# Nanobody mutations against a class I aminoacyl-tRNA synthetase anticodon-binding domain

Target, from an aminoacyl-tRNA synthetase class I anticodon-binding domain-containing protein: MVPLVQERIKTLADVIALVDFFFQEDISYEPEMLIGKKMTAAESLEALRRAYETVAELPSFDEGTLETALRNLAEELGLKAGQLFGIIRVAITGKKVAPPLFGTMANLGRERTLARMEKALKLLEQLAK

Starting nanobody (VHH): QVQLVESGGGLVQAGGSLRLSCAASGRTFDIQATGWFRQAPGKEREFVAAIWSFGGRTYYADSVKGRFTISRDNAKNTVYLQMNSLKPEDTAVYYCAADLNGETPEDILEDADYWGQGTQVTVSS

Co-folded model of the target and the binder:
Amino acid sequence: MVPLVQERIKTLADVIALVDFFFQEDISYEPEMLIGKKMTAAESLEALRRAYETVAELPSFDEGTLETALRNLAEELGLKAGQLFGIIRVAITGKKVAPPLFGTMANLGRERTLARMEKALKLLEQLAK
Amino acid sequence: QVQLVESGGGLVQAGGSLRLSCAASGRTFDIQATGWFRQAPGKEREFVAAIWSFGGRTYYADSVKGRFTISRDNAKNTVYLQMNSLKPEDTAVYYCAADLNGETPEDILEDADYWGQGTQVTVSS
């Protein structure tokens, strides 16, 4: 039982890594998905703008650094962590249910993560008008 | 928009087993994670087990590891908690919670919008 379960865990992790690699292309989703839980479009835009600035300036782009910085940002903005993370998850994956967020960001890398967030900011700007 | 209906609680002797069910209805596609929490009289609500929709990743409190198993039936939109080798200290009201956004069980406890009404589990010595 244990060896078979461990083998399946390895296989699933390999599939997740392959799926992350395929996120190199543009993603598409309904812009309204970017609106955070119990938030307005304007509040969501400000949160994502602040997240973009935070991510752009990180000294390193690994899971721990990303998580610490973005949890601190949520606290600064007076948001529950899930409110901020949900906006970012949609911005970088186009989905509300997705792989672990900070691992996904680290695997995408800084450049692609910021590019997807920038596109999402433009979509939110249109919604907030 | 999501309703959670718990079932399967009751009275059982120590060493016995129970299976709790949490049936979800409504906009269930958006559920990121489902968790079980419990609260004994005079104590704070505590984490028991959780399962994430993507990949079926599971988490357990140390006090229940090896005895409890969380699982999901996607066709029925139902999450189960199989509780084996029950002890008197497992006596509590068990709550199901569904969360759209969290990355950890602590995020669920802090921010889940959807909670069941709870089901009593009583383990007699």
């Amino acid at each position: 039982m244990v060896p078979l379960v461990q083998e399946r865990i390895k296989t699933l992790a390999d599939v997740i890594a392959l799926v992350d690699f395929f996120f190199q292309e543009d993603i598409s989703y309904e812009p309204e998905m970017l609106i955070g839980k119990k938030m307005t479009a304007a509040e969501s835009l400000e949160a994502l703008r602040r997240a973009y600035e935070t991510v752009a300036e990180l000294p390193s782009f690994d899971e721990g650094t990303l998580e610490t910085a973005l949890r601190n940002l949520a606290e600064e903005l007076g948001l529950k962590a899930g409110q901020l993370f949900g906006i970012i998850r949609v911005a970088i994956t186009g989905k509300k249910v997705a792989p672990p967020l900070f691992g996904t960001m680290a695997n995408l890398g800084r450049e692609r993560t910021l590019a997807r967030m920038e596109k999402a900011l433009k979509l939110l700007e249109q919604l907030a008008k | 928009q999501v309703q959670l209906v718990e079932s399967g609680g009751g009275l059982v002797q120590a060493g016995g087993s129970l299976r709790l069910s949490c049936a979800a209805s409504g906009r269930t596609f958006d559920i990121q994670a489902t968790g079980w929490f419990r609260q004994a009289p005079g104590k704070e609500r505590e984490f028991v087990a959780a399962i994430w929709s993507f990949g079926g990743r599971t988490y357990y409190a140390d006090s229940v590891k090896g005895r409890f198993t969380i699982s999901r039936d996607n066709a029925k939109n139902t999450v189960y908690l199989q509780m084996n080798s029950l002890k008197p200290e497992d006596t509590a009201v068990y709550y199901c919670a569904a969360d759209l956004n969290g990355e950890t069980p602590e995020d669920i406890l802090e921010d889940a919008d959807y909670w069941g009404q709870g089901t009593q589990v009583t383990v007699s010595s």

The site combines target helices bearing R71, G82, F85 and R89 with loops bearing K37, K80 and K96–P100. Initially, the nanobody's CDR2 rests on target A98–P100, while acidic CDR3 residues form salt bridges with target K37, R71 and R89. Numbering is sequential along each chain, and residues belong to the nanobody unless marked as the target's.

All structures and outcomes here are computed, and none is measured. Each candidate is compared with the parent sequence, the best design up to that point.

## CDR2 and the target's proline-rich loop

F54Y/E110R changes a ring that packs against target A98 and P99 and a CDR3 glutamate that grazes target K80. Predicted affinity is higher, and the candidate becomes the parent sequence. Y54 adds packing with target V5 and L18 and a hydrogen bond to the L18 backbone. In CDR1, D30 gains a salt bridge to target K96, and Q32 a hydrogen bond to the target A98 backbone. These gains may outweigh placing R110 near the like-charged target R71 and losing D111's bonds to target K37.

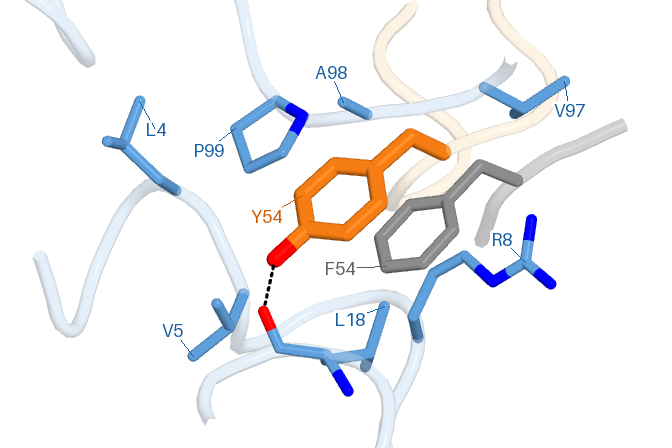
F54Y (old side chain gray, new orange) with target V5, L18, A98 and P99 (blue). In every panel, a dashed line is a polar contact in that particular model; the description keeps to bonds found in a majority of the models.

G56K/T104A alters two residues with only light contacts, G56 with target E7 and R8, and T104 with target E67 and R71. It is expected to reduce affinity sharply. K56 packs against target E7 without forming a salt bridge, and A104 only brushes target R71. Loss of the bridge from D30 to target K96 may contribute.

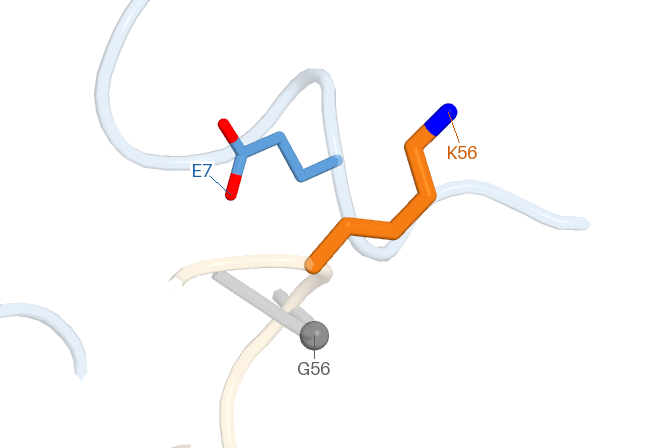
G56K beside target E7.

In G55Y/D113Y, tyrosines replace a glycine skimming target E7 and R8 and an aspartate paired with target K37. The modelled interface deteriorates greatly. Y55 reaches target V15, and Y113 lies against target K37 and K38, but this packing probably cannot replace the lost charge pair.

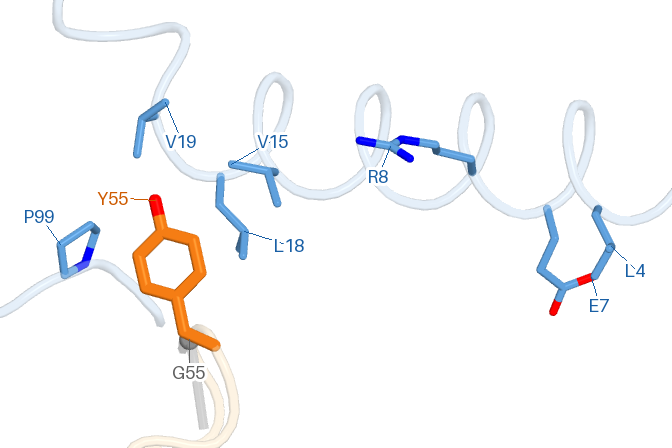
G55Y with target E7, R8 and V15.

Y54L/G55E replaces that glycine again, along with the tyrosine spanning target V5, L18, A98 and P99. The pair is computed to be unfavorable. L54 keeps much of the packing but loses the hydrogen bond to target L18, while its backbone bonds to target R8. E55 meets target P100, which offers no countercharge, and the loop may also miss glycine's flexibility.

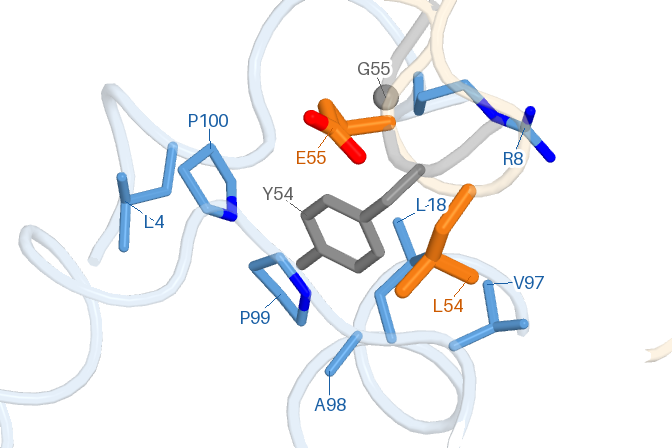
Y54L/G55E with target R8, L18 and V97–P100.

## CDR1 and the middle of CDR3

Q32M/G102K changes the glutamine bonded to the target A98 backbone and a glycine at the edge of target R89. It is predicted to be severely damaging. No reliable binding pose emerges. Methionine cannot reproduce the hydrogen bond, and lysine may be repelled by the arginine, but the two effects cannot be separated.

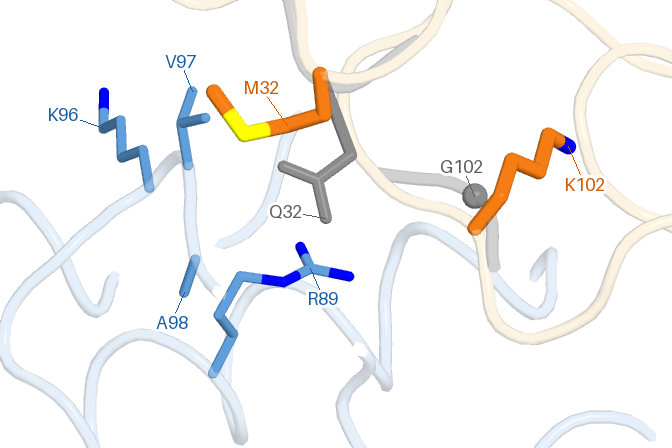
Q32M/G102K laid onto the parent's pose, with target R89 and K96–A98.

N101T/T104W pairs a change at N101, which packs on target G82 and G86 and bonds through its backbone to target R89, with one at the lightly engaged T104. Predicted affinity is much lower. The model again cannot place the nanobody with confidence. A branched threonine may fit poorly against the helix glycines, or tryptophan may crowd the neighboring surface.

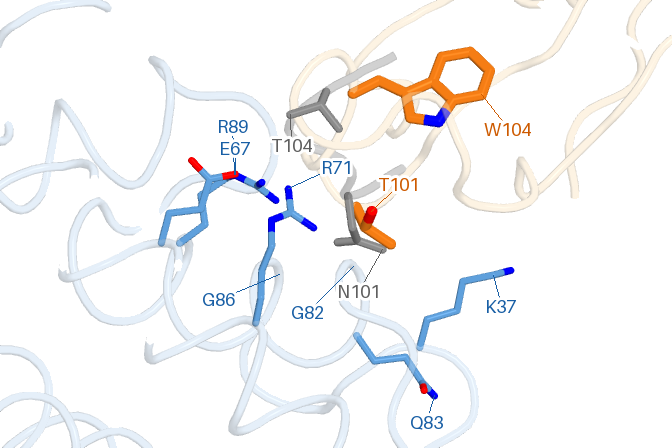
N101T/T104W laid onto the parent's pose, with target E67, R71, G82, G86 and R89.

Y54I/G102S revisits the tyrosine over target L18, A98 and P99 and the glycine near target R89. The modelled interface deteriorates. I54 touches only target V97–P99, S102 finds no lasting partner, and D30 loses target K96. The reduced reach of CDR2 and the broken salt bridge are plausible causes.

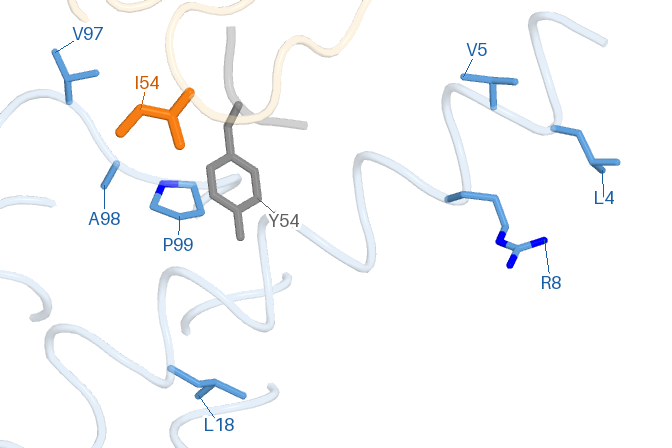
Y54I with target L18 and V97–P99.

I31T/T104Y changes residues that lightly touch target V97 and target E67 and R71, respectively. It is computed to be strongly unfavorable. T31 remains marginal, while Y104 packs on target E67 and F102. However, E106 now sits near the like-charged target E67 and D30 loses its bridge, so the added bulk may disturb the fit elsewhere.

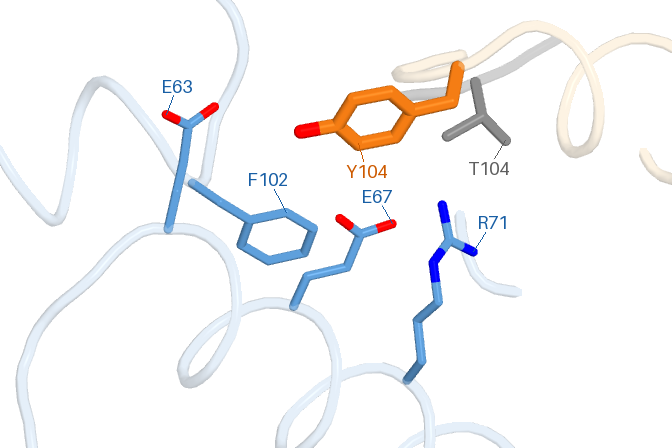
T104Y with target E67, R71 and F102.

## CDR3 around target K37 and G82

L100E/D111E changes a leucine packed against target K37 and an aspartate packed against target K80. It is expected to enhance affinity, and both mutations enter the parent sequence. E100 forms a salt bridge with target K37. The longer E111 reaches the backbone of target A81 and G82, where exposed amide groups near a helix start would suit a carboxylate. Either mutation could account for the gain.

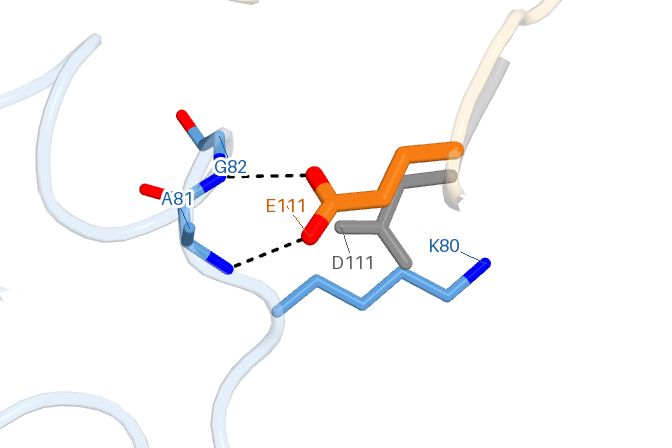
D111E with target K80, A81 and G82.

I31V/D113M shortens the side chain grazing target V97 and replaces the aspartate bridged to target K37. Predicted affinity is lower. The pose shifts, V31 stays peripheral, and M113 packs on target K37 and K38. As with tyrosine here, a neutral side chain seems a poor substitute for the acid.

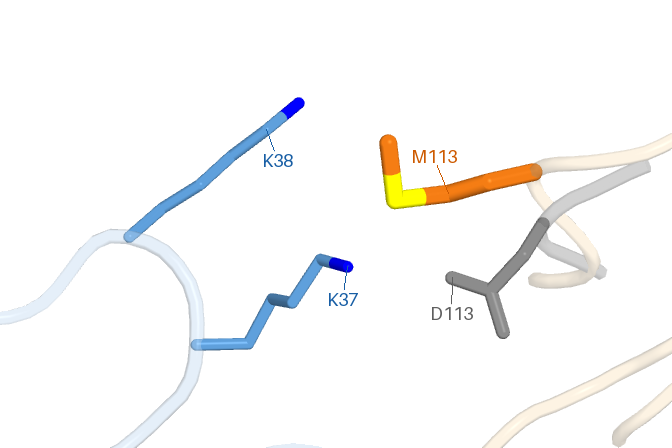
D113M with target K37 and K38.

N101Y/E111R changes the asparagine contacting target G82 and R89 and the glutamate bonded to the target A81–G82 backbone. It is predicted to be highly damaging. No dependable pose is found. Tyrosine may be too large for this spot, and arginine cannot accept the backbone hydrogen bonds and brings positive charge toward target K80.

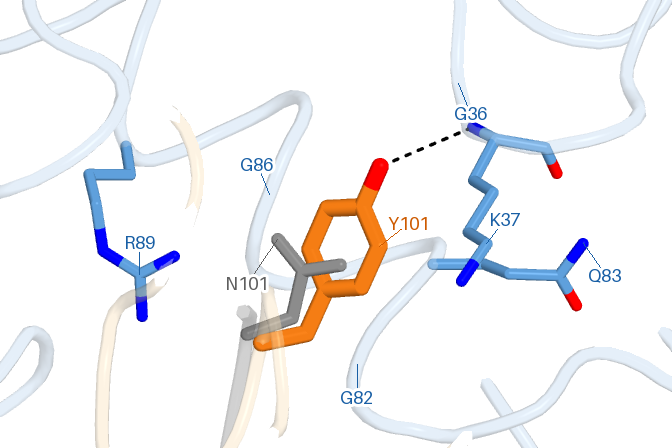
N101Y with target K37, G82, G86 and R89.

## The hydrophobic patch beneath CDR2

Y54K/E100D replaces the tyrosine, now packed on target L4, L18, V19, A98 and P99, and shortens the glutamate paired with target K37. It is expected to reduce affinity substantially. D100 keeps the bridge, whereas K54 touches only target L18 and V97. A charge on this nonpolar patch is the likelier problem.

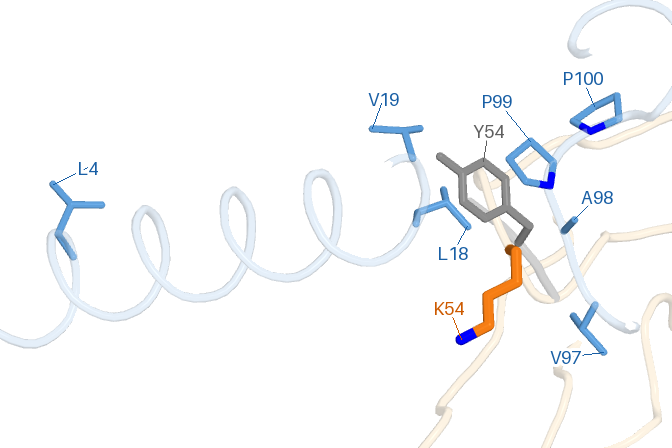
Y54K with target L4, L18, V19 and V97–P99.

Y54L/D107E changes the same tyrosine and lengthens the aspartate bridged to target R71. The modelled interface deteriorates markedly. L54 retains target L18, A98 and P99, and E107 keeps its bridge while adding contact with target A81. Target K37 switches partners from E100 to D99, hinting at a CDR3 rearrangement, but the contacts do not explain so large a decline.

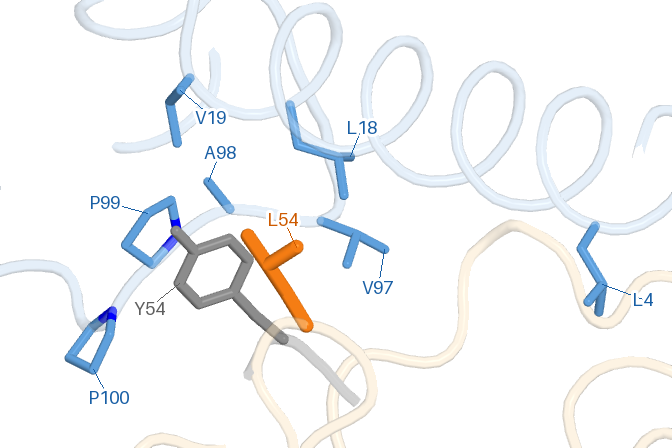
Y54L with target L18, A98 and P99.

I31V/Y54V puts valine in place of both the isoleucine near target V97 and the tyrosine on the patch. It is predicted to be tolerated, with essentially no change, and the parent sequence is kept. V31 remains marginal, V54 packs on target L18 and V97–P99, and N101 gains a hydrogen bond to the target G82 backbone. A ring at position 54 thus appears dispensable, and D113M becomes the likelier cause of the decline with I31V/D113M.

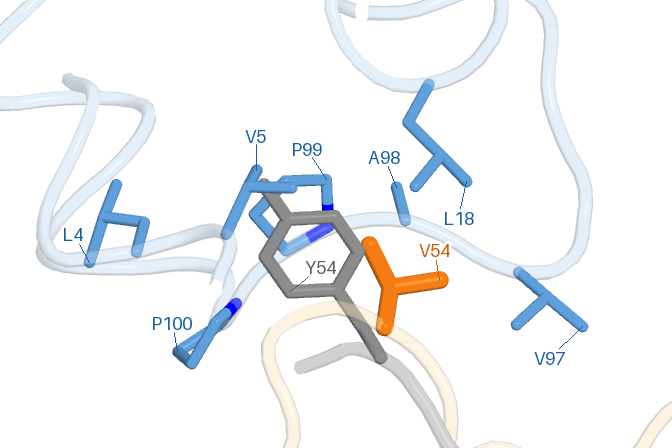
Y54V with target L18 and V97–P99.

S53A/G102A changes a serine that brushes target V97 and a glycine now without a stable target contact. It is predicted to be advantageous and becomes the parent sequence. Neither alanine adds a contact. N101 gains the bond to the target G82 backbone, but so it does in some unimproved candidates. The contacts therefore leave the gain unexplained, although alanine might steady the loops.

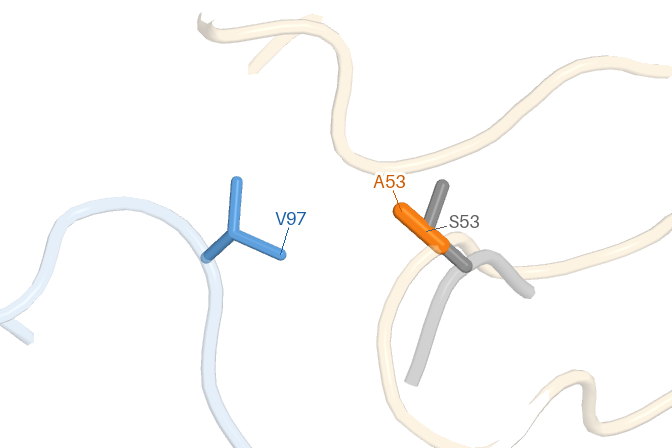
S53A beside target V97.

## What the target favors

The best design carries S53A/F54Y/L100E/G102A/E110R/D111E. Its interface is modelled with confidence, and its predicted affinity is far higher than that of the starting nanobody.

Its sequence is: QVQLVESGGGLVQAGGSLRLSCAASGRTFDIQATGWFRQAPGKEREFVAAIWAYGGRTYYADSVKGRFTISRDNAKNTVYLQMNSLKPEDTAVYYCAADENAETPEDILREADYWGQGTQVTVSS

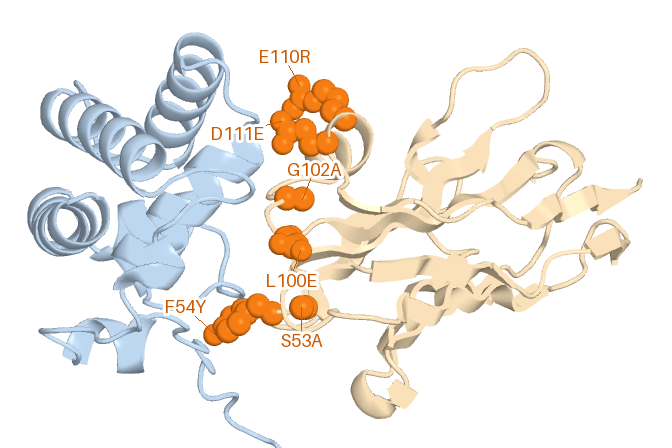
The final complex, with the target pale blue, the nanobody pale orange and the side chains that differ from the start as orange spheres.

The predictions favor acidic side chains facing this basic site: D30 for target K96, E100 and D113 for target K37, D107 for target R71, and E111 for the target A81–G82 backbone. E103, never varied, bridges target R89 and packs on target F85 and L101. Neutral hydrogen bonds come from N101 to target G82 and R89, and from Q32 to the target A98 backbone. Position 54 suits an uncharged side chain over target V97–P99, with tyrosine and valine faring similarly, while R57 packs on target P100.

The predictions disfavor candidates that remove the acid at 111 or 113, put lysine at 54 or 102, or replace G55, G56, N101 or T104. R110 is retained, but it sits near a like charge and has no demonstrated benefit of its own. Because every candidate combines two mutations, these preferences for individual positions remain inferences.